The starting design is a nanobody (VHH) of 112 residues, placed against a largely helical face of a HEPN protein from Ferroplasma.

Target sequence: MSFSEAEILKKRANDFLEEGAHLIDIKKYDLAIFNLDQYCELILKYKILTKLGFYLDTHSLKELINKLSEFDDNIKDLVNNEKDLLYIGRLTDAYISARYMPFEFDEKETKNVYKFIVEVFNRYVNRI

Starting nanobody: EVQLVESGGGLVQAGGSLRLSCVASGIKISGSPLAWYRQPPGNERDWVATIQSSLIFYADSVKGRFTVSRDNAKNTLYLQMNSLEPEDTATYYCWDNRNEIWGQGTLVTVSS

In silico complex, binder last:
Amino acid sequence: MSFSEAEILKKRANDFLEEGAHLIDIKKYDLAIFNLDQYCELILKYKILTKLGFYLDTHSLKELINKLSEFDDNIKDLVNNEKDLLYIGRLTDAYISARYMPFEFDEKETKNVYKFIVEVFNRYVNRI
Amino acid sequence: EVQLVESGGGLVQAGGSLRLSCVASGIKISGSPLAWYRQPPGNERDWVATIQSSLIFYADSVKGRFTVSRDNAKNTLYLQMNSLEPEDTATYYCWDNRNEIWGQGTLVTVSS
Repeated sequence: MSFSEAEILKKRANDFLEEGAHLIDIKKYDLAIFNLDQYCELILKYKILTKLGFYLDTHSLKELINKLSEFDDNIKDLVNNEKDLLYIGRLTDAYISARYMPFEFDEKETKNVYKFIVEVFNRYVNRI
Repeated sequence: EVQLVESGGGLVQAGGSLRLSCVASGIKISGSPLAWYRQPPGNERDWVATIQSSLIFYADSVKGRFTVSRDNAKNTLYLQMNSLEPEDTATYYCWDNRNEIWGQGTLVTVSS
């Protein structure tokens, strides 16, 4: 997979983060969480591709984090910290359960997920 | 080329106020997800605040004391810092998540 293909992953990831924030603003919380999960998934895949040299085809954020920890073990904190792991699981559940939605996410939960991403998740990913 | 340039840092007494500026070029801040980070002496960079769309989020340690705003005509992001404490001493950075660009930083020192 070429460098330009990796940059497509990064661009798409950032599009999902931006759309997630917009969806929060217009109160479409279920769609917002889905977009936020896609950001996390694609940005991790981007880092794995650029740092480890291959594309890992999974939707499990935990699996992606564990693989990327082979390059930078600090990111393992996201799955070892009990509170962080709950957010990681919540995001993965939103993707996995998308076919069976109509579950409602409320404003507070969705904003907390966004805050987790910009405060905690990105802190680890941006170092890589 | 995308550039972010911070300014407005300095020495201030505890309880005082400062306003930081981040002037962007090569992007328009009106559509960009932008953030403020700070790096206390001898520590890692910590997230301070994010602005994206109409949403603004703050770290718990600064909530109620710091305010983010932007001026789209000047392509400038601001951080108004009130009720400063010695623990706020840090180099403050502007961050563009989309392009993965940091500014060069502006030092804020809060003396007791």

Residues are numbered sequentially along each chain, without an antibody numbering scheme. Every structure and effect described here is a prediction, and none rests on binding measurements.

In the nanobody's CDR2, Gln52 hydrogen-bonds to the target's Tyr114 and Leu17 backbone, and Ser54 to Asp25. Thr50 rests on the target's Val118, Leu55 on Ala21 and Ile24, and Phe57 on Lys111, Tyr114 and Lys115. From CDR1, Pro33 lies against the target's Glu18. In CDR3, Trp95 covers the target's Asn126, while Arg98 forms salt bridges with Asp15 and Glu18, and Glu100 with Lys10 and Lys47. The framework also takes part: Trp47 lies across the target's Lys115, Val118 and Glu119, Asp60 pairs with Lys115, and Glu44 pairs with Arg123 and Arg127.

Each variant makes one replacement in the template, the best design up to that point, and is compared with it.

## Variant 1: p.Leu55Ser

With p.Leu55Ser in CDR2, the modelled interaction gets much weaker. Leucine lies against the target's Ala21 and Ile24, whereas the serine variant has no reliable binding pose. A short, polar side chain probably cannot cover this hydrophobic patch. The template keeps Leu55.

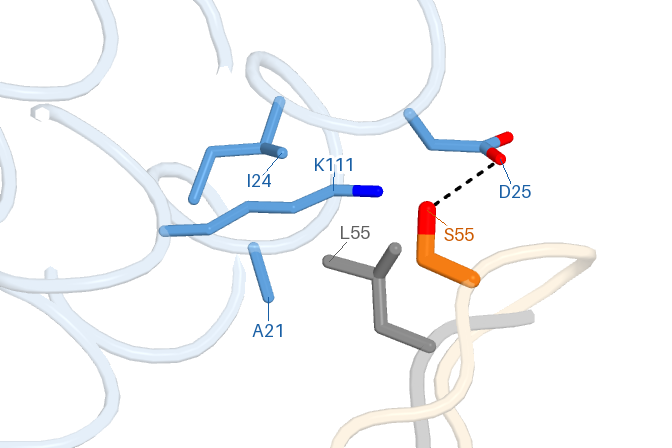
The p.Leu55Ser replacement beside target Ala21, Ile24, Asp25 and Lys111, with the old side chain in gray, the new one in orange and target residues in blue. Throughout, dashed lines are the polar contacts of just the one model drawn; some don't hold up in repeat predictions, and the text doesn't count them.

## Variant 2: p.Asn97Ser

Predicted affinity decreases sharply with p.Asn97Ser in CDR3. Asparagine only grazes the target's Asn14, Leu17, Tyr39, Asn122 and Asn126, yet with serine the nanobody cannot be placed with confidence. Such light contacts hardly account for the loss, although the amide may suit these mostly polar neighbours in a way that a shorter hydroxyl side chain does not. Asn97 stays.

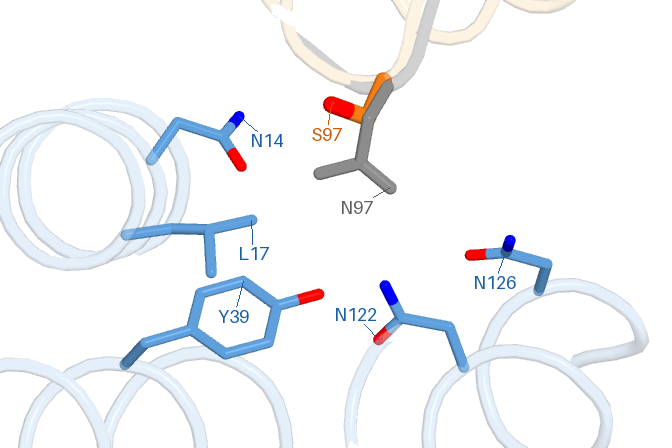
The p.Asn97Ser replacement, laid onto the template's pose, among target Asn14, Leu17, Tyr39, Asn122 and Asn126.

## Variant 3: p.Phe57Tyr

The CDR2 replacement p.Phe57Tyr leaves predicted affinity about the same. Tyrosine lies against the target's Lys111, Tyr114 and Lys115 as phenylalanine does, and its hydroxyl finds no partner. Elsewhere, the nanobody's Leu55 reaches Tyr114, while Gln52 and Arg98 lose backbone hydrogen bonds with target Leu17 and Asn14, respectively. The template is unchanged.

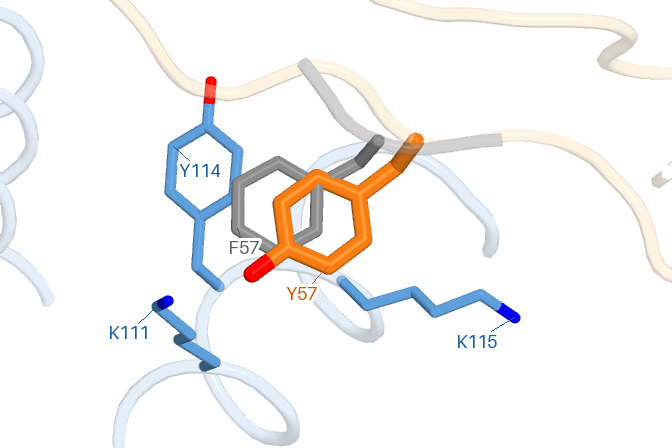
The p.Phe57Tyr replacement next to target Lys111, Tyr114 and Lys115.

## Variant 4: p.Gly31Asp

In CDR1, p.Gly31Asp has little effect on the modelled interaction. Glycine just brushes the target's Glu18, and aspartate makes no lasting contact, suggesting a position at the margin of the interface. The nanobody's Gln52 trades its hydrogen bonds to target Tyr114 and the Leu17 backbone for one to the Glu18 backbone, and Leu55 slips off Ala21. Gly31 is retained.

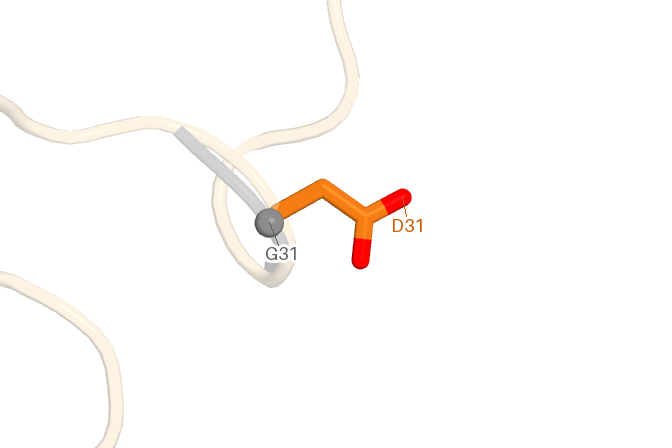
The p.Gly31Asp replacement, with the template laid onto the variant's pose and no target residue near enough to be drawn.

## Variant 5: p.Asn97Met

When p.Asn97Met is introduced in CDR3, the modelled interaction gets far weaker, and no dependable pose emerges. Methionine is longer than asparagine and lacks its hydrogen-bonding amide, so it is plausibly a poor match for the target's Asn14, Tyr39 and Asn122. Neither a smaller polar residue nor a larger nonpolar one substitutes for Asn97, which remains in the template.

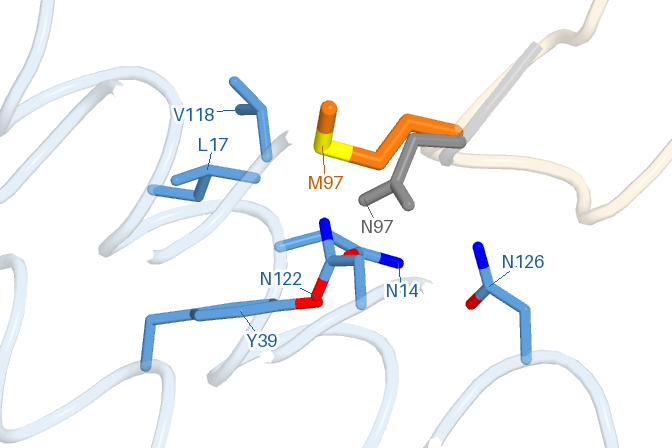
The p.Asn97Met replacement, laid onto the template's pose, with target Asn14, Leu17, Tyr39, Val118, Asn122 and Asn126.

## Variant 6: p.Asn97Asp

The replacement p.Asn97Asp brings a large decrease in predicted affinity, again with an uncertain pose. Aspartate has nearly the shape of asparagine, but it carries a negative charge and its side chain cannot donate a hydrogen bond. Together, the variants at this position suggest that the site near the target's Asn14, Tyr39 and Asn122 needs a neutral amide as well as the appropriate size. The template keeps Asn97.

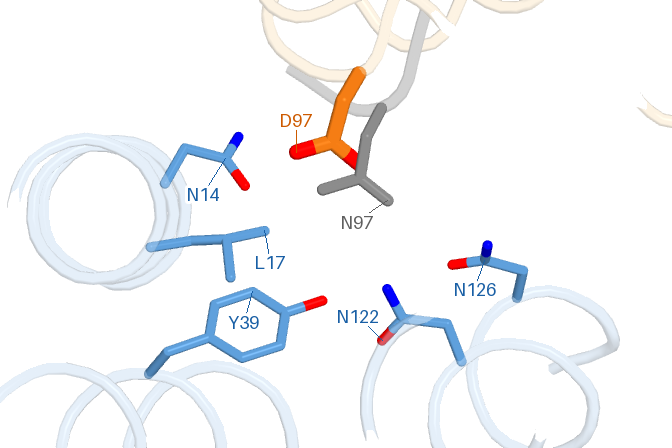
The p.Asn97Asp replacement among target Asn14, Leu17, Tyr39, Asn122 and Asn126.

## Variant 7: p.Phe57Val

With p.Phe57Val in CDR2, the modelled interaction gets much stronger. The ring spans the target's Lys111, Tyr114 and Lys115, whereas valine sits mainly on Tyr114, which the nanobody's Leu55 now also reaches. Glu44 loses its salt bridge to target Arg127, and Arg98 its backbone hydrogen bond with Asn14. The contacts alone do not explain the gain, but a compact hydrophobic side chain may let CDR2 settle against the helix more easily than either aromatic ring does. This variant becomes the template.

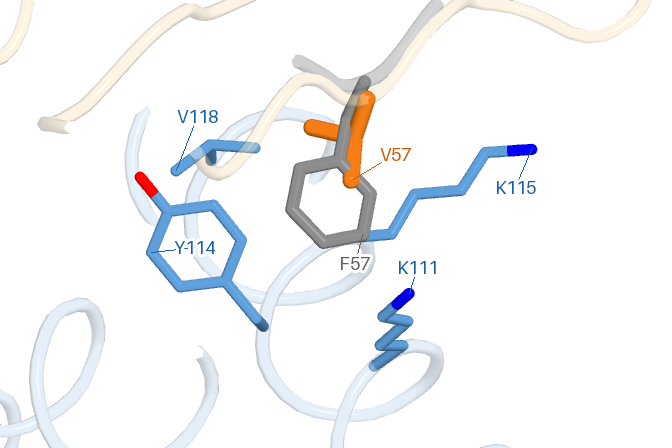
The p.Phe57Val replacement beside target Lys111, Tyr114, Lys115 and Val118.

## Variant 8: p.Ser54Lys

Predicted affinity increases with p.Ser54Lys in CDR2. Serine hydrogen-bonds to the target's Asp25 through both its side chain and its backbone. Lysine keeps the backbone bond and lays its longer side chain against Asp25. No salt bridge appears, so the benefit may come from the added surface contact more than from the charge. Lys54 joins Val57 in the template.

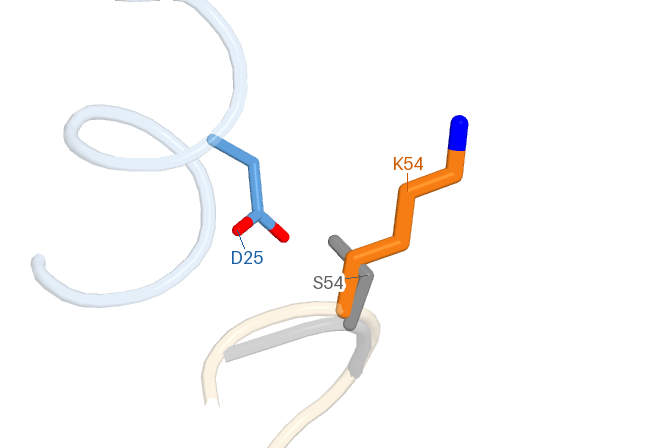
The p.Ser54Lys replacement next to target Asp25.

## Variant 9: p.Val57Lys

Under p.Val57Lys in CDR2, predicted affinity decreases steeply. In the template, valine rests on the target's Tyr114 and Lys115. The variant adopts a different pose, in which the new lysine forms a salt bridge with target Glu104. A long, positive side chain is probably unwelcome beside the target's own Lys111 and Lys115, and the new ion pair does not compensate. Val57 stays.

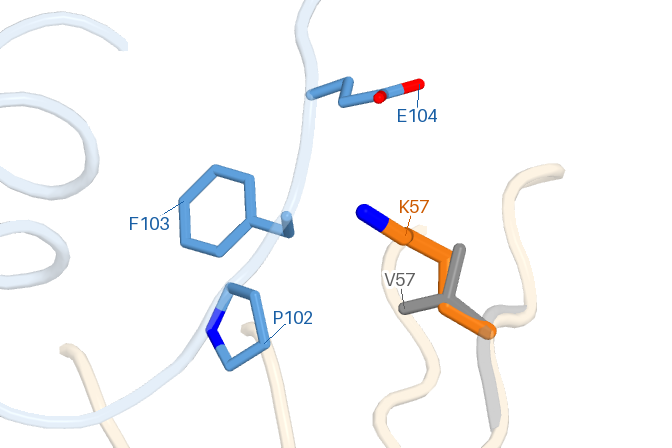
The p.Val57Lys replacement near target Pro102, Phe103 and Glu104, with the template laid onto the variant's pose.

## Variant 10: p.Glu100Asp

The modelled interaction is essentially unchanged by p.Glu100Asp in CDR3. Glutamate lies against the target's Lys10 and forms a salt bridge with it, while the shorter aspartate scarcely reaches that residue. This ion pair appears to contribute little, as is common where charges are exposed to water. The template retains Glu100.

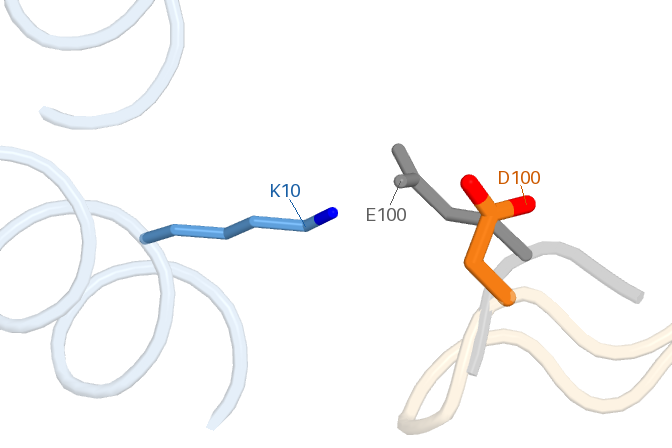
The p.Glu100Asp replacement beside target Lys10.

## Variant 11: p.Pro33Ala

In CDR1, p.Pro33Ala makes the modelled interaction stronger. Proline presses on the target's Glu18, whereas alanine only lightly meets Leu17 and Tyr114. The nanobody's Gln52 shifts from Glu18 onto Leu17 and hydrogen-bonds to Tyr114, and Trp95 gains contact with target Asn126, although Leu55 loses a backbone hydrogen bond with Asp25. The benefit is probably indirect, with the smaller residue leaving its neighbours room to fit. Ala33 is carried forward with Lys54 and Val57.

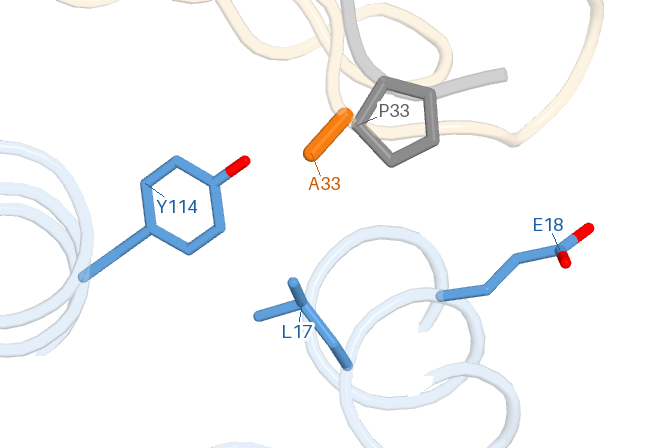
The p.Pro33Ala replacement near target Leu17, Glu18 and Tyr114.

## Variant 12: p.Thr50Arg

A large decrease in predicted affinity follows p.Thr50Arg in CDR2. Threonine rests on the target's Val118; arginine keeps that contact and also lies against Tyr114 and hydrogen-bonds to it. However, the nanobody's Gln52 leaves Leu17 and Tyr114 for Glu18, and Trp95 loses Asn126, while Leu55 regains its backbone bond with Asp25. This largely reverses the rearrangement seen with Ala33, suggesting that a bulky, charged residue crowds the middle of the interface. Thr50 remains.

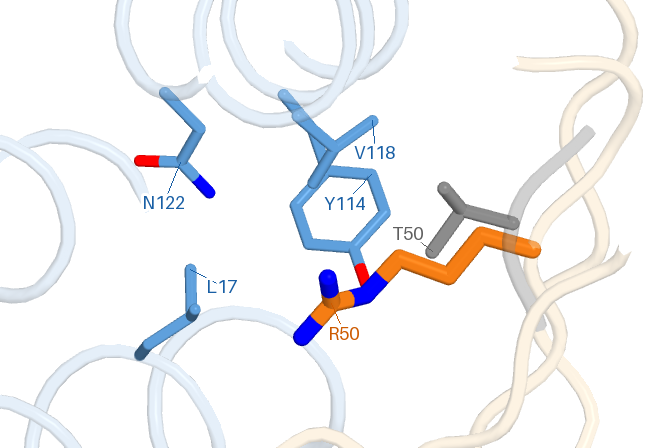
The p.Thr50Arg replacement among target Leu17, Tyr114, Val118 and Asn122.

## Variant 13: p.Tyr58His

With p.Tyr58His in CDR2, predicted affinity holds about level. Both residues hydrogen-bond to the target's Lys115 through the backbone, so the identity of the ring seems to matter little. The template keeps Tyr58.

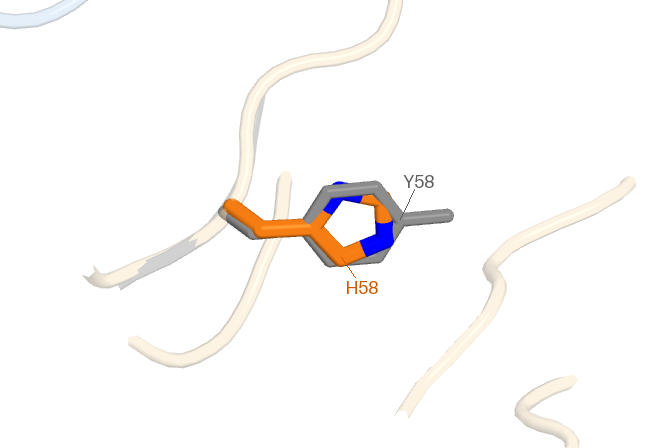
The p.Tyr58His replacement, with no target residue close enough to be drawn.

## Variant 14: p.Lys54Glu

The charge reversal p.Lys54Glu in CDR2 leaves the modelled interaction about as strong as before. Glutamate lies against the target's Asp25 as lysine does, and it makes a backbone hydrogen bond there that the current template lacks. Since either charge serves beside this acidic residue, side-chain length is the likelier source of the advantage over serine. Lys54 is retained.

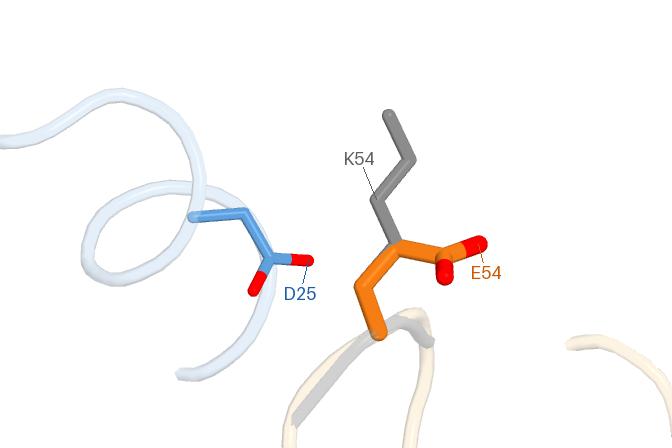
The p.Lys54Glu replacement next to target Asp25.

## Variant 15: p.Ser53His

Predicted affinity hardly moves with p.Ser53His in CDR2. Serine has no persistent contact with the target, whereas histidine hydrogen-bonds to the Glu18 backbone and lies against Glu18, Ala21 and His22. The contacts do not show why this wider footprint brings no gain, though the cost of stripping water from polar groups may offset it. Ser53 stays.

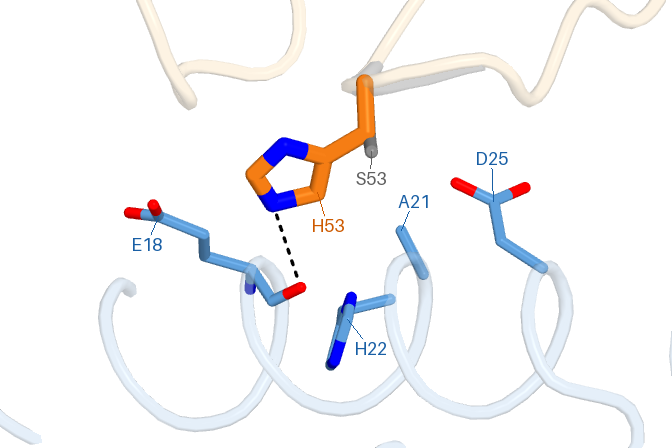
The p.Ser53His replacement beside target Glu18, Ala21, His22 and Asp25.

## Variant 16: p.Glu100Tyr

In CDR3, p.Glu100Tyr produces no appreciable change in predicted affinity. Glutamate's salt bridges with the target's Lys10 and Lys47 give way to a ring resting on Lys10. As with aspartate, the result suggests that these ion pairs are dispensable. The template keeps Glu100.

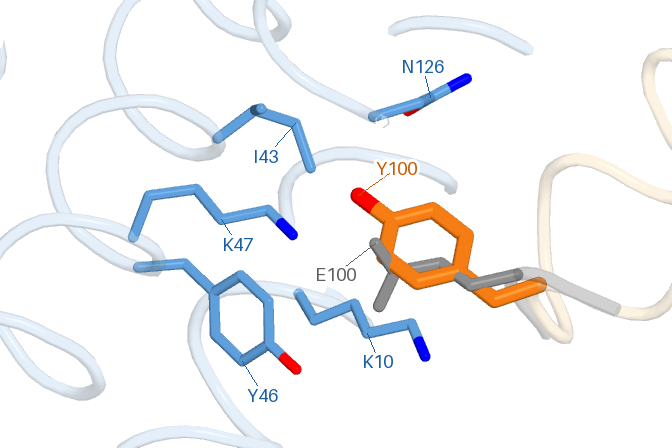
The p.Glu100Tyr replacement near target Lys10, Ile43, Tyr46, Lys47 and Asn126.

## The resulting design

The best design overall combines p.Pro33Ala, p.Ser54Lys and p.Phe57Val. Its predicted affinity is far higher than that of the starting nanobody, and its interface is modelled with confidence. In this complex, the nanobody's Asn97 hydrogen-bonds to the target's Asn14, Tyr39 and Asn122, which may explain why it tolerates none of the replacements tried.

Final nanobody: EVQLVESGGGLVQAGGSLRLSCVASGIKISGSALAWYRQPPGNERDWVATIQSKLIVYADSVKGRFTVSRDNAKNTLYLQMNSLEPEDTATYYCWDNRNEIWGQGTLVTVSS

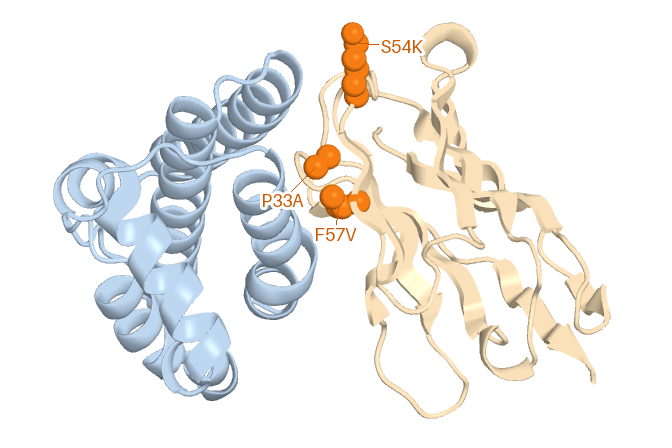
The whole final complex, with the target in pale blue, the nanobody in pale orange and the side chains that differ from the start as orange spheres.

## What the target wants from a binder

The predictions favor a close-fitting CDR2 over the target's Ala21, Ile24, Tyr114 and Val118, with a hydrophobic leucine at nanobody position 55, a compact valine at 57 and a small residue such as threonine at 50. They also favor alanine over proline at 33, a long side chain of either charge at 54 beside the target's Asp25, and the neutral amide of asparagine at 97. The nanobody's Trp47, Gln52, Asp60, Trp95 and Arg98 contribute contacts to the final interface, but no variant tests their importance.

Nanobody positions 31, 53, 58 and 100 accept the replacements tried with little predicted effect. The predictions argue against serine at 55, lysine at 57, arginine at 50, and serine, methionine or aspartate at 97, and they rate aromatic rings at 57 well below valine. On this surface, they favor side chains that fit their space over those that merely add a hydrogen bond or salt bridge.